Substitutions in a nanobody modelled against a Nostoc peptidoglycan-binding domain

The target was a peptidoglycan-binding domain-containing protein from an unclassified Nostoc, possibly just one domain of it: MNRFNGLQLGDSGLRVKQLQQQLKDIGLYTDAIDGKLSESVKNAIVNFQTSKKMQADGIVGIKTWVALLWI

The starting binder was this nanobody, numbered sequentially along the chain rather than by an antibody scheme: DVQLVESGGGLVQAGGSLRLSCAASGFTFSDYDMYWGRQAPGKGREWVSGISPDSSETAYASSVKGRFTISRDNAKNTLYLQMNNLKPEDTALYYCVKLQLYDDDSDEGPKFTLYWGQGTQVTVSS

Backbone model:
Amino acid sequence: MNRFNGLQLGDSGLRVKQLQQQLKDIGLYTDAIDGKLSESVKNAIVNFQTSKKMQADGIVGIKTWVALLWI
Amino acid sequence: DVQLVESGGGLVQAGGSLRLSCAASGFTFSDYDMYWGRQAPGKGREWVSGISPDSSETAYASSVKGRFTISRDNAKNTLYLQMNNLKPEDTALYYCVKLQLYDDDSDEGPKFTLYWGQGTQVTVSS
């Protein structure tokens, strides 16, 4: 199911592939770019959110996308 | 083709207000997060605000929180930024921004970028 407000554990698709690629580019995700938001992707999201002193909920909403892409 | 056209900028005195609009076309506007960004003279681009498709989540850069309000009208495919209590440091080119998905079947796979409009100038004088 496509979520308008955030990607989270269990989601899949092209937006997840792009998230995986961004996390891989910054060194937080090392597994395949398979388009599945697995536990390892969630852990990478949580690690990123923690490093930016954000709420580390493993959900990629507006603030997390901004931090990943803006700059 | 995706098109984002900003308007509503101008010259305003400090303490004043402006309302920016962004007319969107070429995609299903109601499916996307939308953002405002800005670039002041001699500085890099800065995120200003963002809003979810149904407006249930909004977020602001700390420099504008409490003064700026993002909103959208999905029936009109339009994004808005209400700017109150403007300061000289708000002087910038303001951009409407969306997350752009490129489905490119080349060796590098799909790509994800920010699509920026052309911008509308806001100048705040003392």

All the structures and outcomes that follow were predicted by computation, and none was measured in an experiment.

We began with D107E in the binder's CDR3, where the aspartate had no lasting contact with the target. The variant ranked about level with the starting design, which remained the parent. The glutamate found no partner either, although binder Y35 slipped off target W70 and binder L101 off target Q18. Lengthening an acidic side chain away from the interface probably mattered little.

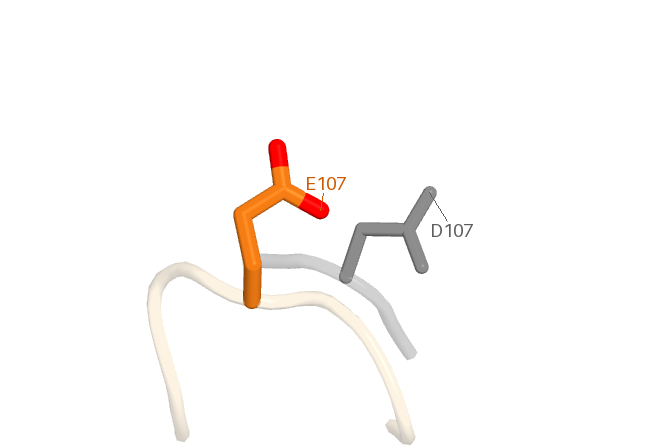
D107E, with no target residue near enough to draw; in the close-ups the old side chain is gray, the new one orange and target residues blue. In every panel, a dashed line is a polar contact in that particular model; the text counts only contacts that most of the models share.

Round two made the same exchange in CDR2, D54E, at an aspartate that just grazed target N5. Predicted binding was essentially unchanged, and we kept the parent. The glutamate had no consistent contact, which suggested that the brush with N5 had been worth little.

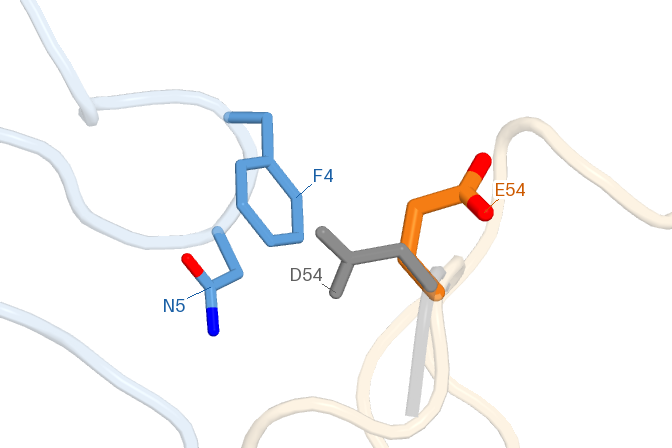
Binder substitution D54E beside target F4 and N5.

Next came Y102I in CDR3, replacing a tyrosine that only brushed Q18 on a target helix. This too left the modelled interaction about as strong as before, and was not kept. The isoleucine made no regular contact, and binder L101 came away from Q18. In this parent, the aromatic ring seemed dispensable.

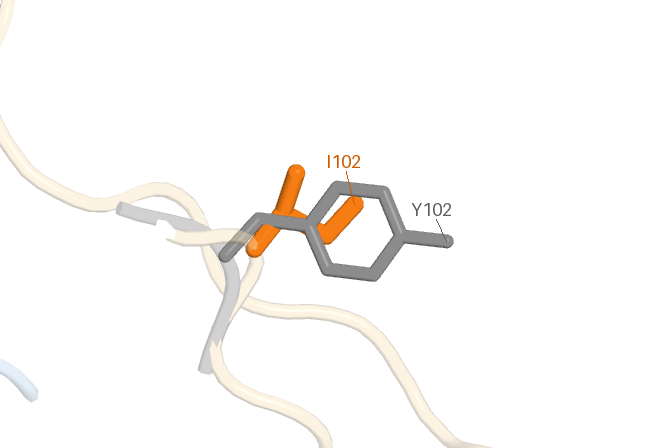
Binder substitution Y102I, with the old binder overlaid on the new pose and no target residue close enough to draw.

Round four was F112T, further along CDR3, where the phenylalanine lay against target Q18 and L69. The variant was predicted to bind better and became the parent. The threonine itself had no stable contact, but other parts of the binder engaged: D54 met target F4, Y102 met target K17, and T113 formed a hydrogen bond to target Q22. The likely reading was that removing a bulky ring let the loop settle differently along the helix. A residue can touch the target and still get in the way of a better arrangement.

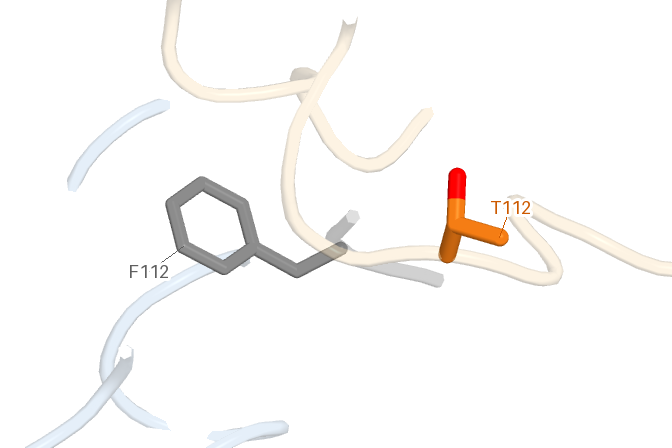
Binder substitution F112T, with the old binder superimposed on the new pose and no target residue within drawing range.

We then tried L114V, shortening a CDR3 leucine that rested on target L69 and W70. The variant was expected to be a much weaker binder and was dropped. It could not be placed reliably on the target, so there were no new contacts to interpret. Valine is shorter than leucine and branches right beside the backbone, and that shape may have suited this hydrophobic spot poorly.

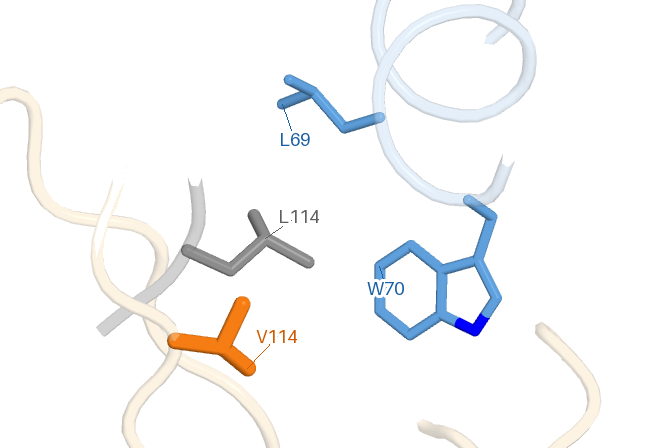
Binder substitution L114V with target L69 and W70.

Round six, L99N, put a polar amide in place of a CDR3 leucine lying against target Q18, W65 and L69. The ranking hardly moved, and the parent stayed. The asparagine retained only L69, and binder T113 lost its hydrogen bond to target Q22. However, binder D33 gained a hydrogen bond to target W65, the backbone of binder Q100 gained one to target Q18, and binder P110 reached target Q21. These gains plausibly offset the lost packing.

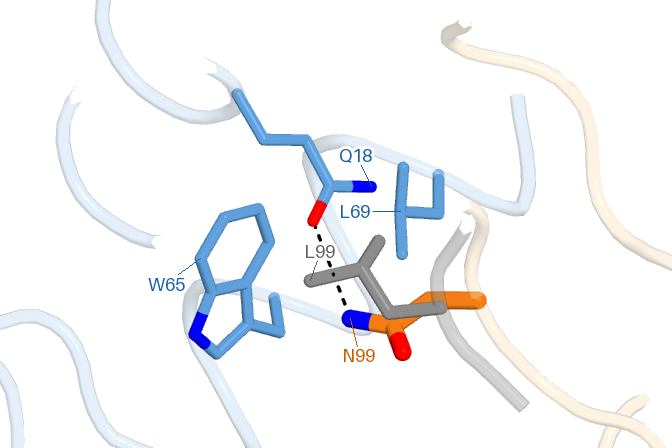
Binder substitution L99N among target Q18, W65 and L69.

With E57I we returned to CDR2. The glutamate sat against target G61 and I62 and made hydrogen bonds to the backbone of I62 and K63. The modelled interaction got weaker, so the substitution was left behind. Isoleucine still touched I62, but the hydrogen bonds were gone. I62 and K63 lie at the start of a helix, where backbone NH groups lack their usual partners, and a carboxylate is well suited to capping them. A hydrocarbon side chain cannot do that.

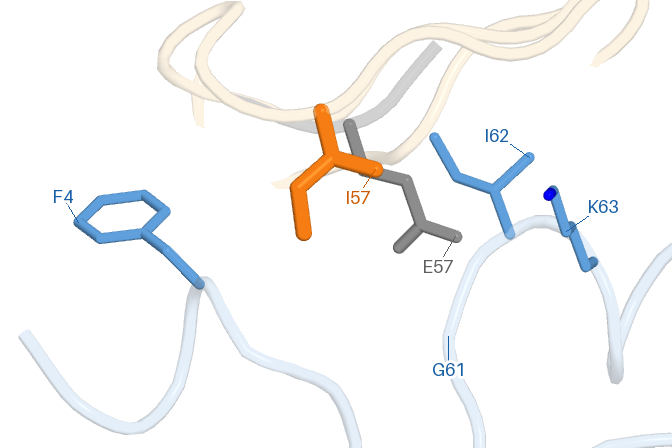
Binder substitution E57I near target F4, G61, I62 and K63.

Round eight was L99V, at the leucine that touched target Q18, W65 and L69. This variant ranked lower than the parent and was set aside. Like asparagine, valine kept only L69, and the bond from binder T113 to target Q22 disappeared. Binder P110 picked up target I33, but there were no compensating hydrogen bonds, and binder L114 lost both target L69 and W70. That may explain why the seemingly conservative valine fared worse than the polar asparagine.

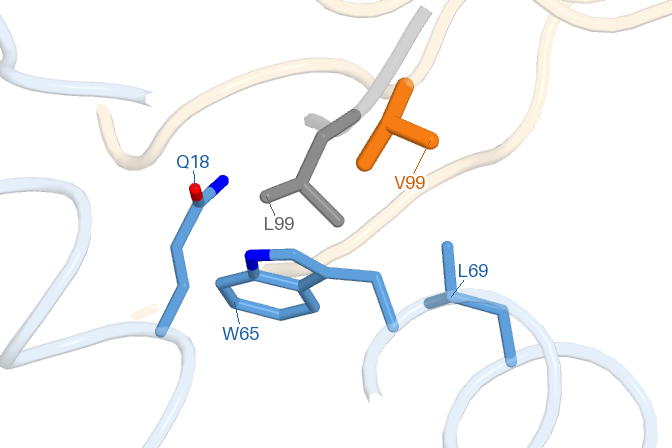
Binder substitution L99V among target Q18, W65 and L69.

E57Y then offered a ring and a hydroxyl in place of the glutamate bonded to the backbone of target I62 and K63. It was expected to reduce affinity, and we did not keep it. The tyrosine touched I62 without restoring the hydrogen bonds, and binder D33 lost its own contact with I62. A hydroxyl on a long, rigid ring was apparently no stand-in for the carboxylate.

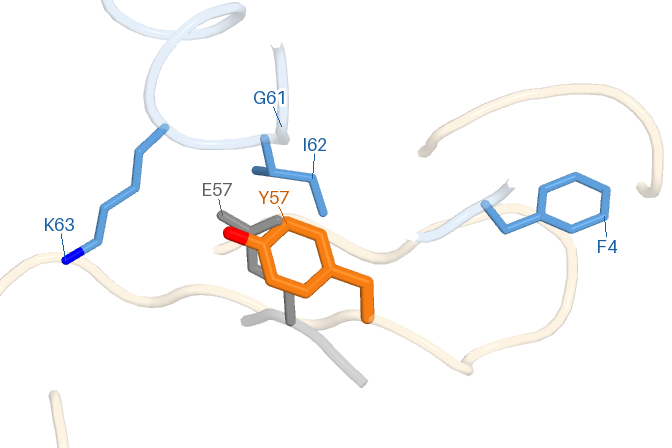
Binder substitution E57Y near target F4, G61, I62 and K63.

Round ten, E57L, replaced the same helix-capping glutamate beside target G61, I62 and K63. The variant was predicted to bind worse, leaving the parent in place. This time the model gave no trustworthy placement of the binder. Three different replacements had now ranked below glutamate, and the simplest inference was that the site favored its charge and hydrogen bonding over hydrophobic bulk.

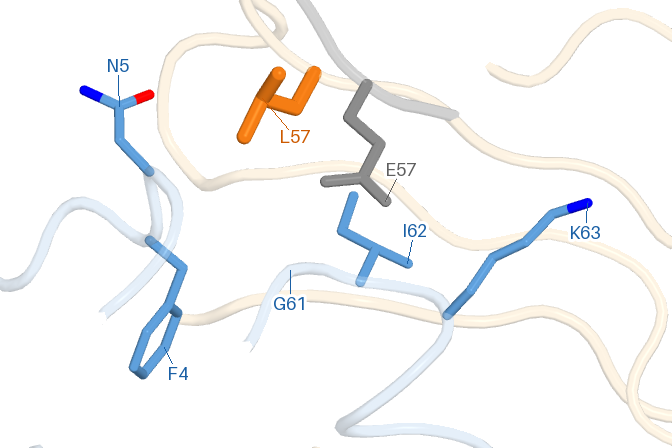
Binder substitution E57L with target F4, N5, G61, I62 and K63.

G50L added a side chain in CDR2, where the glycine had only marginal contact with target I62. The result ranked lower and was discarded. The leucine merely grazed target I62 and W65, and the binder shifted on the target. Binder E57 now met target F4 and formed a salt bridge with target R15, while binder T112 hydrogen-bonded to target Q22. In exchange, binder D33, Y35 and D54 lost target I62, V66 and F4, respectively. The added bulk probably pushed the binder out of a better fit.

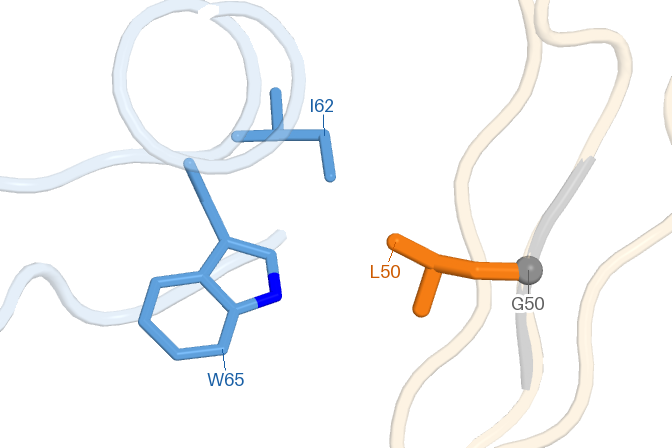
Binder substitution G50L with target I62 and W65, the old binder overlaid on the new pose.

Round twelve was Y35D in CDR1, where the tyrosine lay against target V66 and W70. The modelled interaction became far weaker, and the parent was retained. No dependable bound arrangement emerged. The substitution removed a broad ring and put a charge opposite a hydrophobic surface, where shedding water would likely be costly and no opposite charge could repay it.

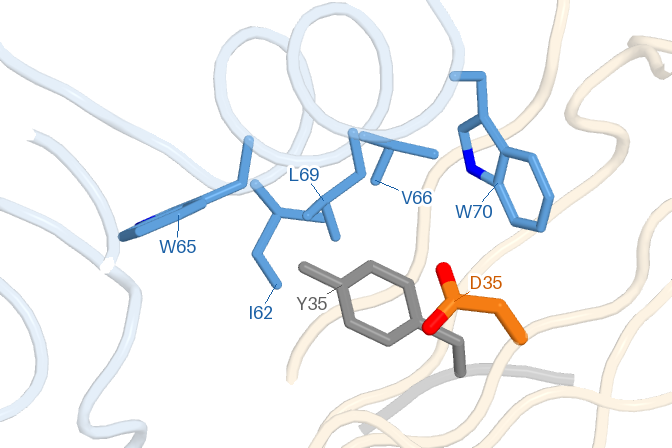
Binder substitution Y35D facing target I62, W65, V66, L69 and W70.

We next introduced an aspartate in CDR3 with L101D, at a leucine touching target L14 and R15. This was expected to enhance affinity, and it joined F112T in a new parent. The aspartate kept the contact with L14, while binder T113 lost its hydrogen bond to target Q22, so the contacts alone did not explain the gain. One possibility was general electrostatic attraction, since this target helix carries the positive R15 and K17, although no salt bridge from D101 appeared in this round.

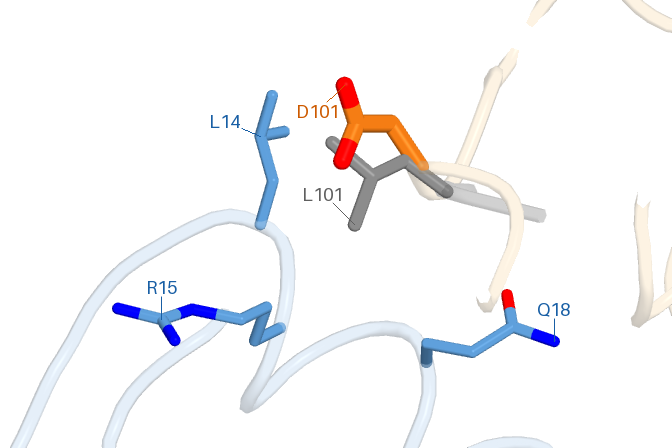
Binder substitution L101D beside target L14, R15 and Q18.

Round fourteen, Y102G, removed the neighboring side chain altogether. In this parent the tyrosine lay across target K17, Q18, Q21 and I33. The variant was predicted to be a stronger binder and took over as parent. The glycine backbone formed a hydrogen bond to target Q18. In CDR1, binder Y32 gained contact with target F4 and a hydrogen bond to target R15, and binder D33 reached target N5. Lost were the backbone bond from binder D31 to R15 and the contacts of binder P53 with F4 and binder L99 with Q18.

In this model, binder D101 also formed a salt bridge with target R15. Glycine's small size and flexibility probably let the loop bring its backbone up to the helix. The bulkier isoleucine had brought no such gain, though it was tried in a different parent.

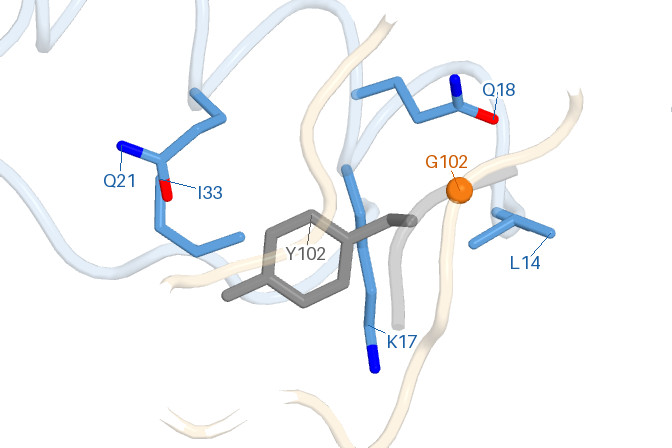
Binder substitution Y102G with target L14, K17, Q18, Q21 and I33.

Y35L came next, at the CDR1 tyrosine that now touched target I62 and V66. The variant ranked far lower and went no further. Leucine touched V66 and W70, and the framework gained contacts: binder W47 met target K63, and the backbone of binder R45 bonded to W70. The backbone of binder T112 also bonded to target Q22. But the hydrogen bonds from binder Y32 to target R15 and from the binder Q100 backbone to target Q18 were lost, along with binder D33's contact with I62. Taken with Y35D, this suggested that the site needed tyrosine's size and shape, and that hydrophobicity alone was not enough.

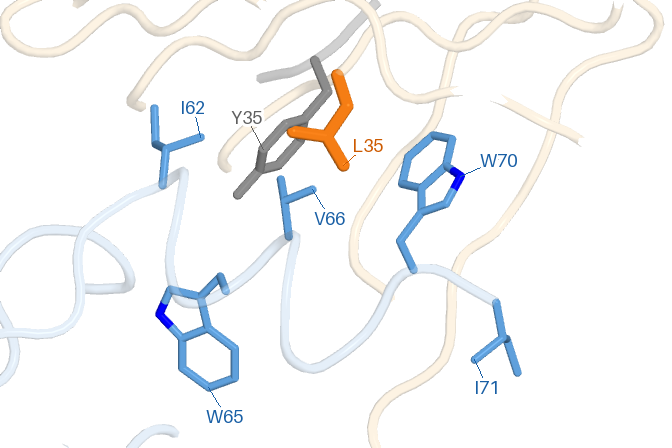
Binder substitution Y35L with target I62, W65, V66, W70 and I71.

Round sixteen was D33V, also in CDR1, where the aspartate sat against target N5 and I62. Predicted affinity fell sharply, so the parent stood. The valine touched target F4 instead. Binder Y32 lost both F4 and its hydrogen bond to target R15, and binder Y35 lost target I62. The small, polar aspartate may have been holding CDR1 in a position that served its neighbors.

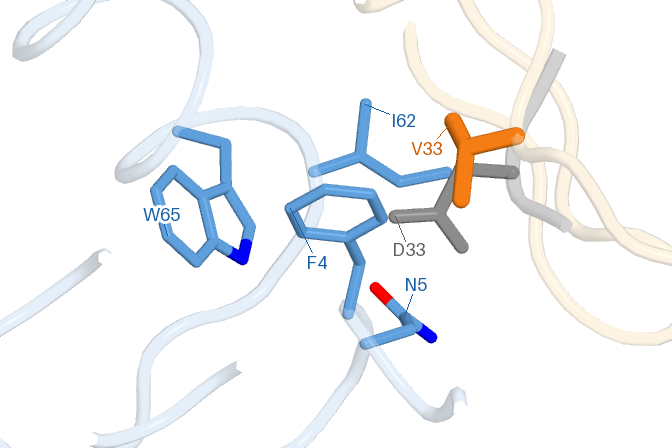
Binder substitution D33V near target F4, N5, I62 and W65.

T112P revisited CDR3, where the threonine now hydrogen-bonded to target Q18 and touched target Q22 and L69. The variant was predicted to bind worse and was not adopted. Proline touched all of those residues but made no hydrogen bond. Binder D104 also left target L14 and K17, and binder Y32 left target F4. Like the original phenylalanine, proline has no hydroxyl, and it restricts the backbone as well, so threonine's advantage probably lay in being both small and polar.

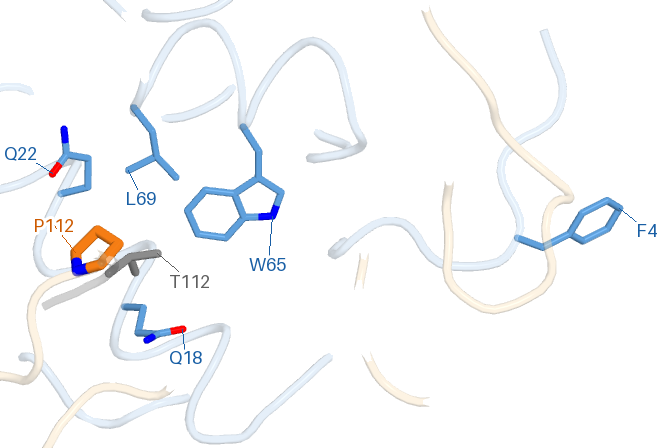
Binder substitution T112P with target F4, Q18, Q22, W65 and L69.

Round eighteen, D33Y, placed a large aromatic residue at the aspartate touching target N5 and I62. It was expected to reduce affinity greatly, and the parent was kept. The tyrosine retained I62 and even hydrogen-bonded to the backbone of N5. Yet binder Y32 again lost target F4 and R15, and binder L99 lost F4 too. Both replacements of D33 had dislodged Y32, which supported the idea that the aspartate mattered through the arrangement around it.

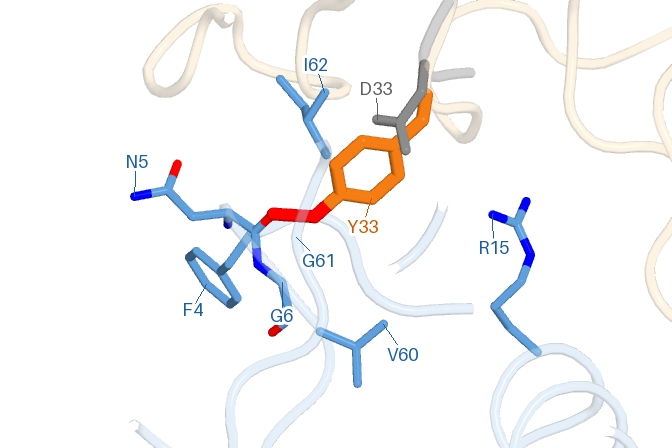
Binder substitution D33Y with target F4, N5, G6, R15, V60, G61 and I62.

Then came L114I, exchanging the CDR3 leucine for its isomer at a position that by now only skimmed target L69. The modelled interaction was much weaker, and the substitution was not carried forward. Isoleucine actually sat more fully against L69, so the contacts did not account for the drop. Both isoleucine and valine branch next to the backbone, which hinted that such branching disturbed the base of CDR3.

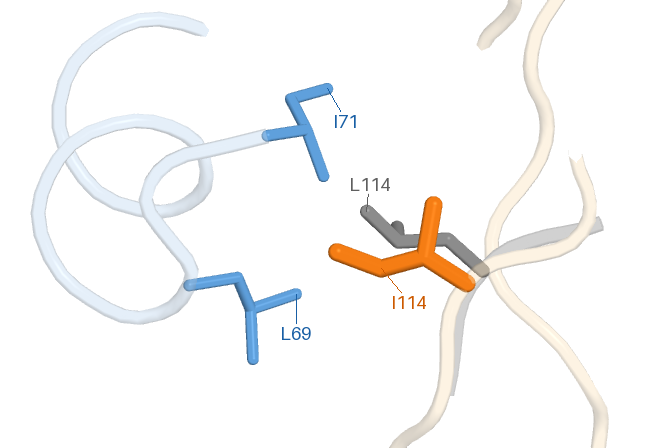
Binder substitution L114I beside target L69 and I71.

The best design overall was therefore the parent from round fourteen, carrying L101D, Y102G and F112T, all in CDR3. It was predicted to bind far better than the starting nanobody, although confidence in its modelled interface was only moderate. Its sequence was: DVQLVESGGGLVQAGGSLRLSCAASGFTFSDYDMYWGRQAPGKGREWVSGISPDSSETAYASSVKGRFTISRDNAKNTLYLQMNNLKPEDTALYYCVKLQDGDDDSDEGPKTTLYWGQGTQVTVSS

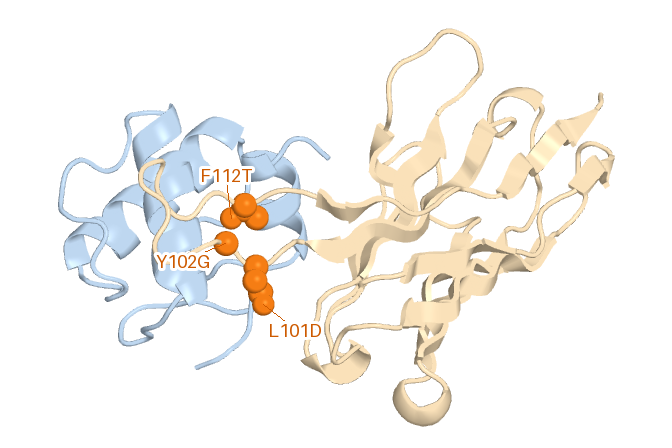
The whole final complex, with the target pale blue, the binder pale orange and the side chains that differ from the start as orange spheres.

So what did this target want from a binder? On its helix bearing R15, K17, Q18 and Q22, the predictions favored a close-fitting, polar CDR3. Binder D101 and D104 formed salt bridges with target R15 and K17, respectively, while the backbones of binder Q100 and G102 and a small, polar T112 hydrogen-bonded to target Q18. Binder P110 lay along the same helix, although neither it nor D104 was varied.

On the target's hydrophobic stretch of I62, W65, V66 and L69, the predictions favored an aromatic tyrosine at binder position 35 and leucine at 99, where asparagine was tolerated but valine ranked lower. They favored glutamate at binder position 57 to cap the start of that helix, and aspartate at 33, apparently to keep binder Y32 against target F4 and R15.

The predictions argued against large rings at binder positions 102 and 112, proline at 112, added bulk at 50, hydrophobic replacements at 33 and 57, a smaller or charged residue at 35, and valine or isoleucine in place of L114. Throughout, what a substitution did to its neighbors often said more than the contacts it made itself.